A minibinder against Pseudobutyrivibrio thiamine diphosphokinase

The starting design is a three-helix, 68-residue minibinder set against thiamine diphosphokinase from Pseudobutyrivibrio. Every structure here is computed, and every verdict on binding comes from a predicted interface rather than a measurement.

Target sequence: MIVVIIAGGNIDEKFIGGFIEDLDESSLFLIACDKGYEACERMGIKPDVLIGDFDSASGDVSGSAEKAGVQVIRLNPVKDDTDTEAALDLAIKKTTEEDEIFLLGVTGTRIDHVLGNISLVGKGLLADREVTMLDSHNSIQMIKPGETYIVEKDYQFGKYISVFPYMGPVKGLNMTGFKYPVKDGEIHGFSTLTVSNELAEDEGVITIEEGTLIVIESLD

Starting binder sequence: RKTRAALAIFLIRRFIVREYRKQGAGLSPEEKDEVLERLVRRSYRWYGRAFDDVPIEELFAFFRRVVR

Computed backbone of the complex, before any changes:
Amino acid sequence: MIVVIIAGGNIDEKFIGGFIEDLDESSLFLIACDKGYEACERMGIKPDVLIGDFDSASGDVSGSAEKAGVQVIRLNPVKDDTDTEAALDLAIKKTTEEDEIFLLGVTGTRIDHVLGNISLVGKGLLADREVTMLDSHNSIQMIKPGETYIVEKDYQFGKYISVFPYMGPVKGLNMTGFKYPVKDGEIHGFSTLTVSNELAEDEGVITIEEGTLIVIESLD
Amino acid sequence: RKTRAALAIFLIRRFIVREYRKQGAGLSPEEKDEVLERLVRRSYRWYGRAFDDVPIEELFAFFRRVVR
Repeated sequence: MIVVIIAGGNIDEKFIGGFIEDLDESSLFLIACDKGYEACERMGIKPDVLIGDFDSASGDVSGSAEKAGVQVIRLNPVKDDTDTEAALDLAIKKTTEEDEIFLLGVTGTRIDHVLGNISLVGKGLLADREVTMLDSHNSIQMIKPGETYIVEKDYQFGKYISVFPYMGPVKGLNMTGFKYPVKDGEIHGFSTLTVSNELAEDEGVITIEEGTLIVIESLD
Repeated sequence: RKTRAALAIFLIRRFIVREYRKQGAGLSPEEKDEVLERLVRRSYRWYGRAFDDVPIEELFAFFRRVVR
């Protein structure tokens, strides 16, 4: 199955609506977080689940959802994790490692939320799930040792390929087929050296031997 | 449109390569190709409308090249 989580951040409705419309309906499980439900309503999409604490800043989203027959999960704002983390936990529970998870509406405006959502990609990675943060300009994934990230010229998401270590140094970084190739590299995260690389051949390949690597494909 | 299929291929490529290598480990070349075809058929179904104008045989050819 494909699990799609629509959080309450910035949403390009044309991009996200098009992405969801292309998916097989019987293979999709859709989770909305808080204001992400309003985006679902505007796009004419009914989520399977709405998750939030619903502490009233934007009106009665939970009431509207219940009237539409949407399952509502209420969080305790004092004790529970963020809406997006709760949605990811549900997604992991409903899936196997042969399934895909997408995080949408998670890339703005607040940078602190973006950093937190990148941590959730890592939570998915540790649970053997492929989690992708996606917006109209960015694709964010993580890889670990033994995985291969491939960029194909005709199928790259964006022109710019950037890599960052997560939670510690990355060792044995290889980037072949790129404008700025790397062989047995080591990155510690206090540099912009690995930002905005570009494909130089028909195929680019990224691998690591140690650590956790954030891989971002982006476009202007 | 070609862009819809290109986006879908972008979204599934790491998943298919990872699962092929994992599920194909220790198998014969013929059995590995069967694993690849199963994974490609499943993604072709899941991303159904993105591939409306793309024959599945084009995806098989692409992913056979990618996984070497």

Helix 1 makes most of the contacts. Its Leu7 and Leu11 rest on hydrophobic target residues, including Phe15, Phe19 and Phe102, while its Arg13, Arg14 and Lys22 pair with target glutamates. On helix 2, Trp46 and Tyr47 cover the target's Ile2, and Arg42 reaches an acidic loop at Glu98. Helix 3 lays Phe62 against the target's Tyr155. Each design is compared with the best so far, called the working design.

1. Phe10His has a favorable predicted effect on binding. In helix 1, phenylalanine lies against the target's Ser139, Gln156, Phe157 and Glu217. Histidine keeps all but Gln156 and adds hydrogen bonds to Ser139 and Glu217, so a polar ring probably suits this partly polar site better. His10 joins the working design.

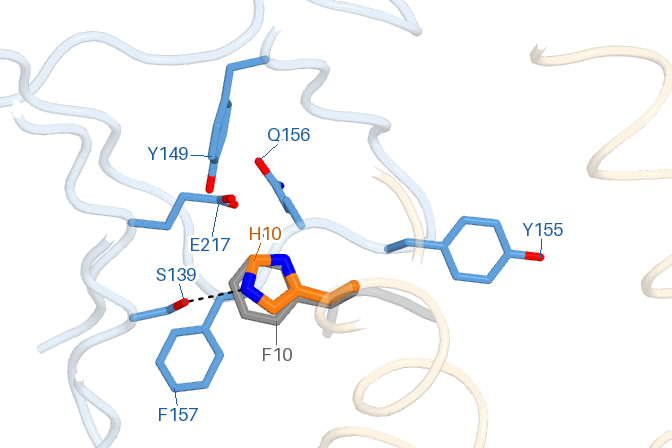
Phe10His near target Ser139, Phe157 and Glu217, with the old side chain gray, the new one orange and target residues blue. Each close-up shows one of several predicted models, with close polar atoms joined by dashes; the text follows the consensus of the predictions, so the two can differ.

2. Given Arg42Leu + Tyr47Ser, predicted binding drops sharply. Both positions are on helix 2. Leucine gives up arginine's salt bridge and backbone hydrogen bond to target Glu98. The small serine loses tyrosine's packing against target Ile2, Leu23 and Glu100, and its hydrogen bond to Glu100. This pair alone cannot tell us which loss matters more.

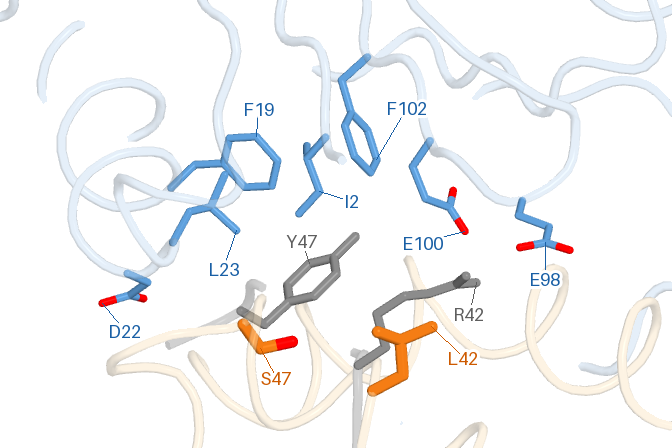
Arg42Leu + Tyr47Ser, with target Ile2, Leu23, Glu98 and Glu100.

3. For His10Leu + Phe62Ile, the computation gives much weaker binding. Leu10 still meets target Phe157 but cannot hydrogen-bond to Ser139 or Glu217. On helix 3, Ile62 keeps target Tyr155 and loses Glu152. The missing hydrogen bonds are a plausible cause, although neither change is tested alone.

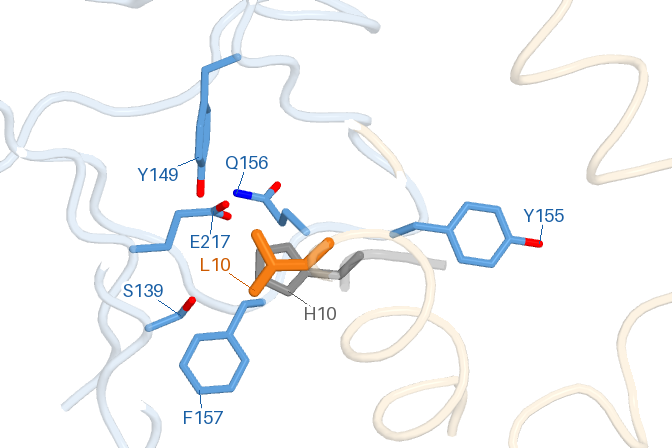
His10Leu, with target Ser139, Phe157 and Glu217.

4. Arg42Tyr + Arg49Asn greatly lowers predicted affinity. Tyr42 only grazes target Glu98, while Asn49, in the loop after helix 2, preserves the contacts with target Asp22 and adds a hydrogen bond to the Glu21 backbone. Notice that the binder's unchanged Tyr47 also loses its hold on target Glu100, so part of the cost may be indirect.

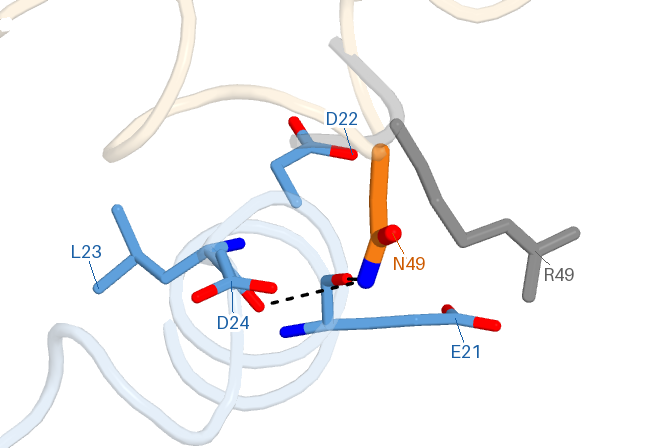
Arg49Asn beside target Glu21, Asp22, Leu23 and Asp24.

5. With Arg13Lys, modelled binding holds steady. In the working design, this helix 1 arginine simply leans on target Ile150. Lysine does too, adding a hydrogen bond to that residue's backbone and a salt bridge to target Glu217. The extra contacts bring no clear benefit, and Arg13 stays.

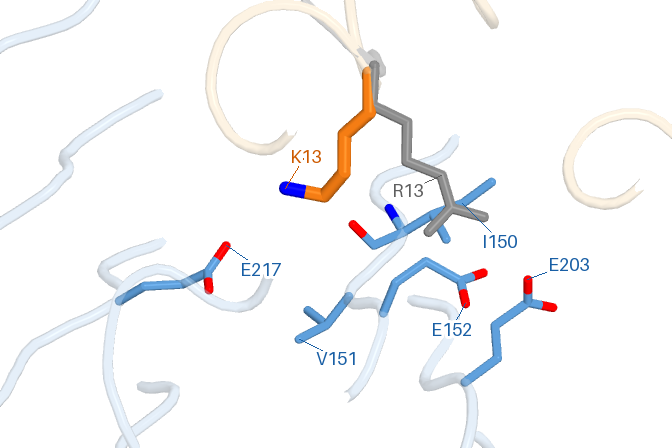
Arg13Lys, with target Ile150, Glu152 and Glu217.

6. With Arg18Lys + Tyr47Phe in place, predicted binding is weaker than for the working design. Lys18, on helix 1, trades a hydrogen bond to the target's Glu97 backbone for a salt bridge to Glu130 and contact with Glu147. Phe47 still covers target Ile2 and Leu23 but lacks the hydroxyl that bonds to Glu100. That bond also disappears in designs 2 and 4, which suggests it matters, though none of these isolates it.

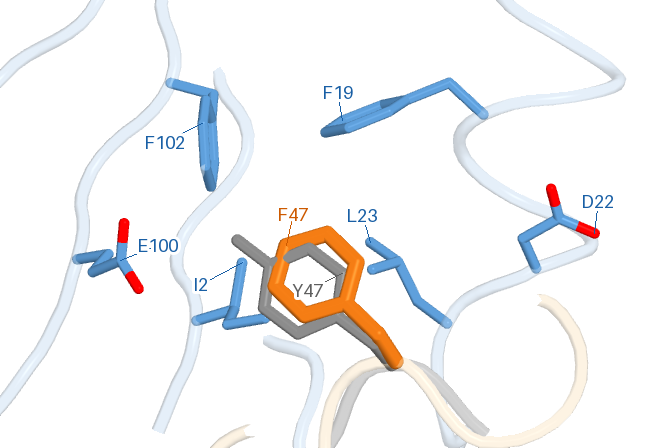
Tyr47Phe among target Ile2, Leu23, Glu100 and Phe102.

7. Arg42Thr has essentially no predicted effect on binding. Threonine loses both bonds to target Glu98 and finds no lasting partner. Those bonds therefore look dispensable, which points toward Tyr47Ser as the costlier change in design 2. The working design still carries only Phe10His.

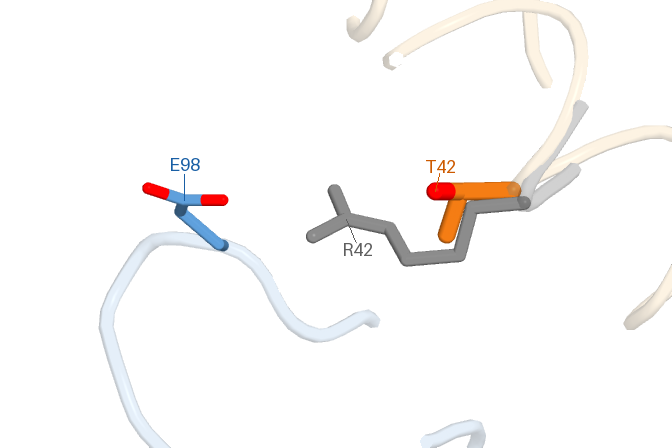
Arg42Thr and target Glu98.

8. Given Arg1Pro + Phe60Leu, predicted binding rises. At the binder's N-terminus, Arg1 has no stable target contact, whereas proline settles against target Phe157. Position 60, on helix 3, stays off the interface, and binder Arg18 gains a salt bridge to target Glu130. Proline often packs well on aromatic rings, but Leu60 could also contribute from within the binder. Both changes carry forward.

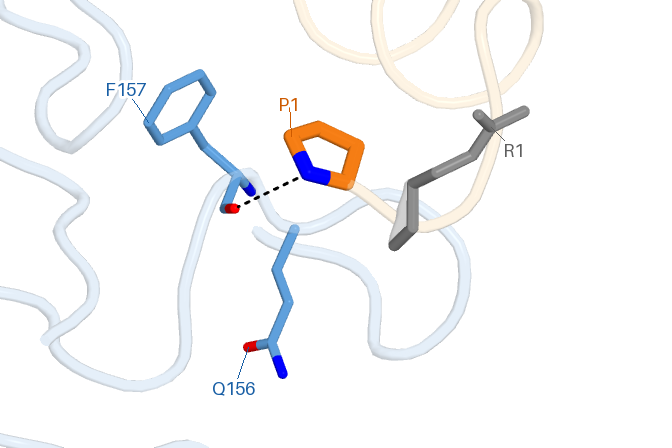
Arg1Pro near target Gln156 and Phe157, with the old binder laid onto the new pose.

9. For Arg14Asn + Gly48His, computed binding is about the same. On helix 1, Asn14 gives up salt bridges to target Glu130 and Glu147 and hydrogen bonds to Gln141 and Met142, keeping Tyr149 and picking up Ile150. In the binder's loop, His48 gains a backbone hydrogen bond with target Asp22 and touches Asp24. Gains may offset losses, or both may be small. Neither change is kept.

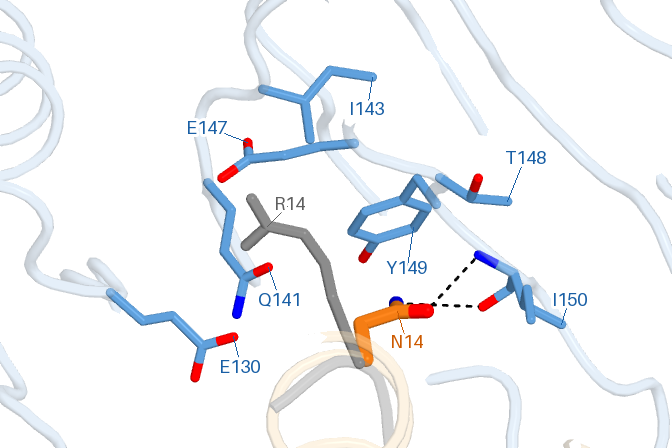
Arg14Asn, with target Glu130, Glu147, Tyr149 and Ile150.

10. Arg14Ile leaves predicted affinity about unchanged. Of arginine's many partners, isoleucine retains only target Tyr149, while binder Arg13 gains a salt bridge to target Glu217. Arg14 stays, but its polar network appears less important than it looks, perhaps because pairing charges means stripping water from them.

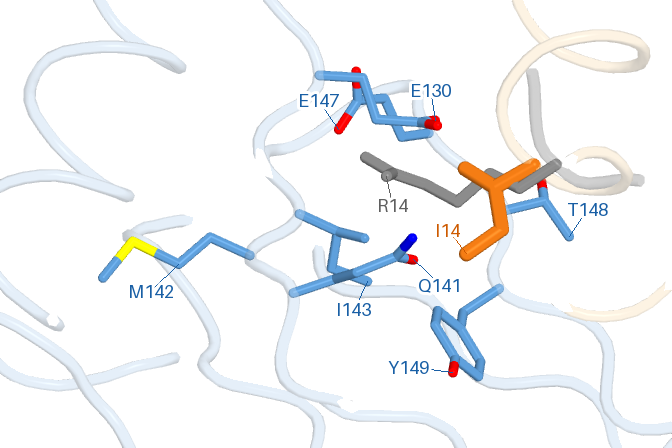
Arg14Ile, with target Glu130, Glu147 and Tyr149.

11. With Ile12Met, binding is expected to hold steady. Either side chain at this helix 1 position only brushes target Glu100, so there is probably little to gain or lose. Ile12 remains.

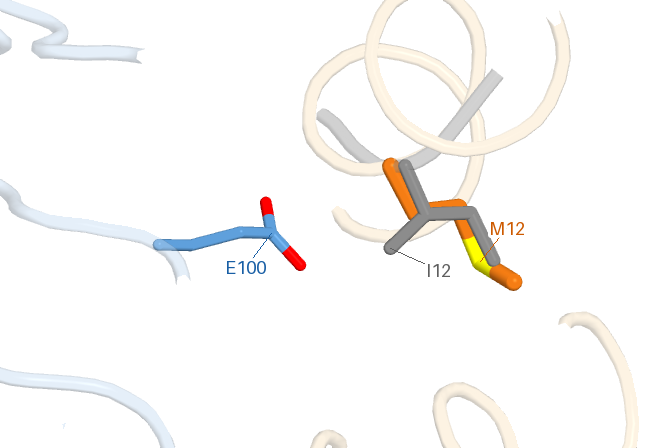
Ile12Met and target Glu100.

12. With Arg13Thr + Glu19Leu in place, predicted binding is stronger than for the working design. Thr13 keeps contact with target Ile150 but drops the salt bridges that Arg13 by now makes to Glu152 and Glu203. Further along helix 1, Leu19 hardly meets the target, yet it removes a negative charge from beside target Glu98. Relief of that repulsion is a reasonable explanation, though the changes are not separated and binder Val17 also gains contact with target Ile150. Both changes enter the working design.

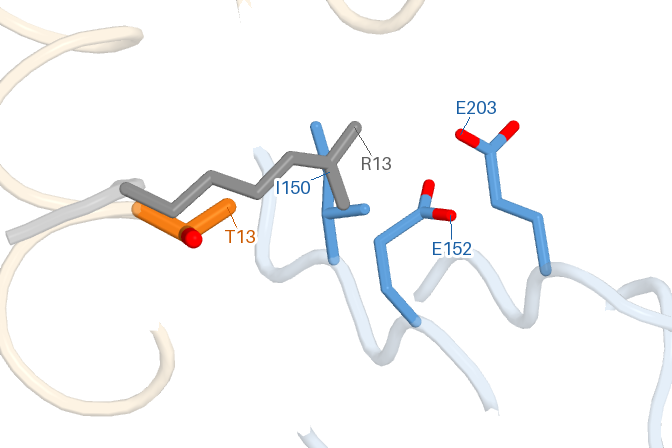
Arg13Thr, with target Ile150, Glu152 and Glu203.

13. The predicted effect of Leu11Ile on binding is neutral. Isoleucine holds on to target Phe19 and Phe102 while losing Leu134. This hydrophobic patch seems to accept either shape, and Leu11 stays.

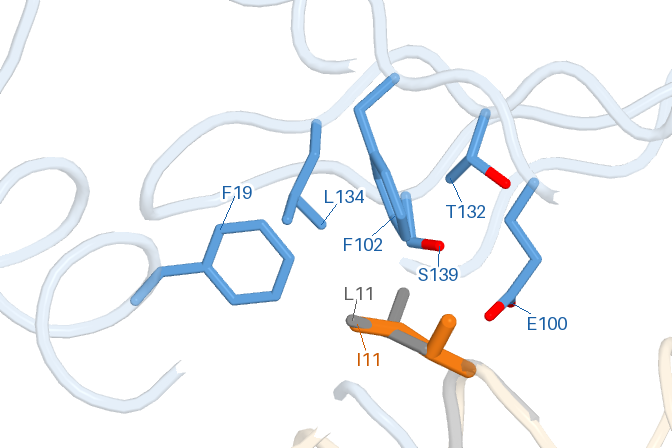
Leu11Ile among target Phe19, Phe102 and Leu134.

14. Given Phe15Leu, modelled binding stays level. The binder's Phe15, on helix 1, spreads over target Glu98, Asp99, Glu100 and Glu130, whereas leucine reaches only the last two. The aromatic ring appears optional, but the change is not adopted.

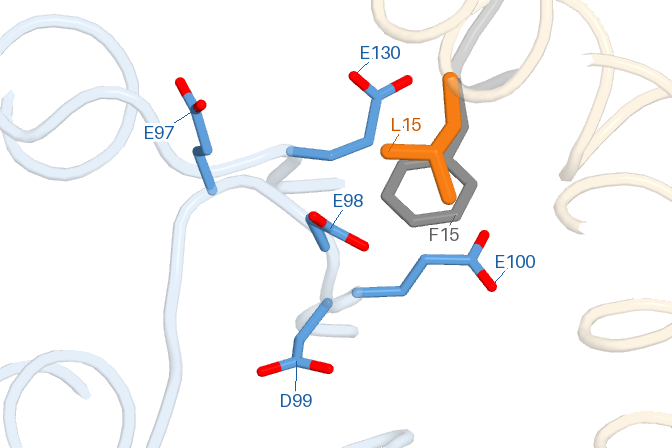
Phe15Leu, with target Glu98, Asp99, Glu100 and Glu130.

15. For Arg14Lys + Arg42Gln, computed binding is essentially unaltered. Lysine preserves the positive charge and the salt bridges to target Glu130 and Glu147, while Gln42 scarcely reaches target Glu98. This fits the tolerance seen in designs 7 and 10, and the working design stands.

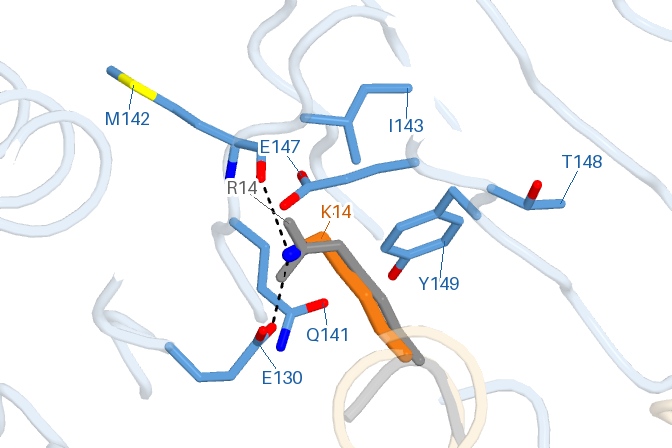
Arg14Lys, with target Glu130, Met142 and Glu147.

16. Phe15Val + Trp46Arg keeps predicted affinity about where it is. Val15 retains target Glu100 and Glu130, as leucine does. Like tryptophan, Arg46 lies along target Met1, Ile2 and Ser27 and keeps the backbone hydrogen bond with Asp24. It also forms a salt bridge to Asp99 and bonds to the Glu98 backbone, which may make up for the lost ring. Neither change carries forward.

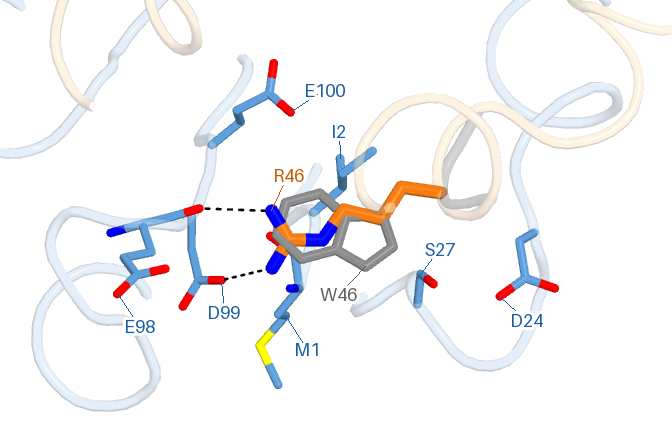
Trp46Arg, with target Met1, Ile2, Ser27 and Asp99.

17. With Arg21Leu + Phe62Leu in place, predicted binding is about the same as for the working design. Leu21, on helix 1, loses a hydrogen bond to target Thr148, and Leu62 keeps target Tyr155 but not Glu152. Ile62 loses the same contact in design 3, which strengthens the suspicion that His10Leu causes that drop. The working design is unchanged.

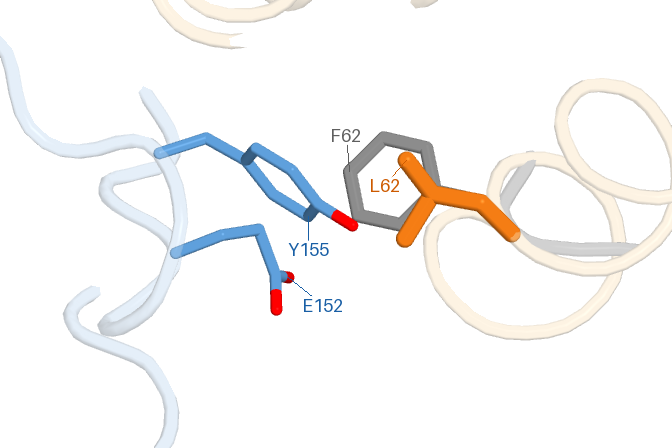
Phe62Leu beside target Glu152 and Tyr155.

The best design overall is design 12, carrying Arg1Pro + Phe10His + Arg13Thr + Glu19Leu + Phe60Leu. It is predicted to bind far better than the start, and its interface is modelled with confidence.

Final binder sequence: PKTRAALAIHLITRFIVRLYRKQGAGLSPEEKDEVLERLVRRSYRWYGRAFDDVPIEELLAFFRRVVR

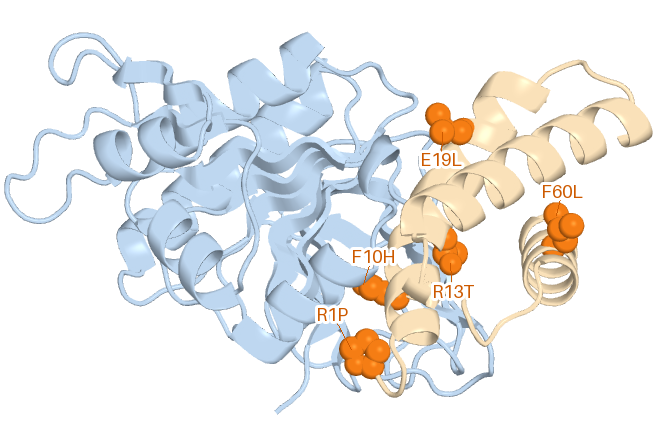
The whole final complex, with the target pale blue, the binder pale orange and side chains that differ from the start as orange spheres.

The predictions favor a binder that combines hydrophobic packing with well-placed polar rings. The clearest preference is histidine at position 10, bonding to target Ser139 and Glu217. Tyrosine at 47 also appears important, with its ring on target Ile2 and Leu23 and its hydroxyl on Glu100, although that evidence comes from paired changes. Nonpolar side chains at binder positions 7, 11 and 62 cover the target's aromatic residues. Similar shapes are tolerated at 11 and 62, while 7 is untested. Proline at 1 with leucine at 60, and threonine at 13 with leucine at 19, are favored as pairs.

Although the target surface is acidic, the predictions do not reward every salt bridge. Position 14 accepts uncharged residues, and 42 accepts threonine or glutamine. Smaller nonpolar residues can serve at 15, and arginine at 46 is tolerated alongside Val15. What the predictions argue against is removing the hydrogen bonds of His10, disturbing Tyr47 directly or through nearby changes, and probably placing a negative charge beside the target's Glu98.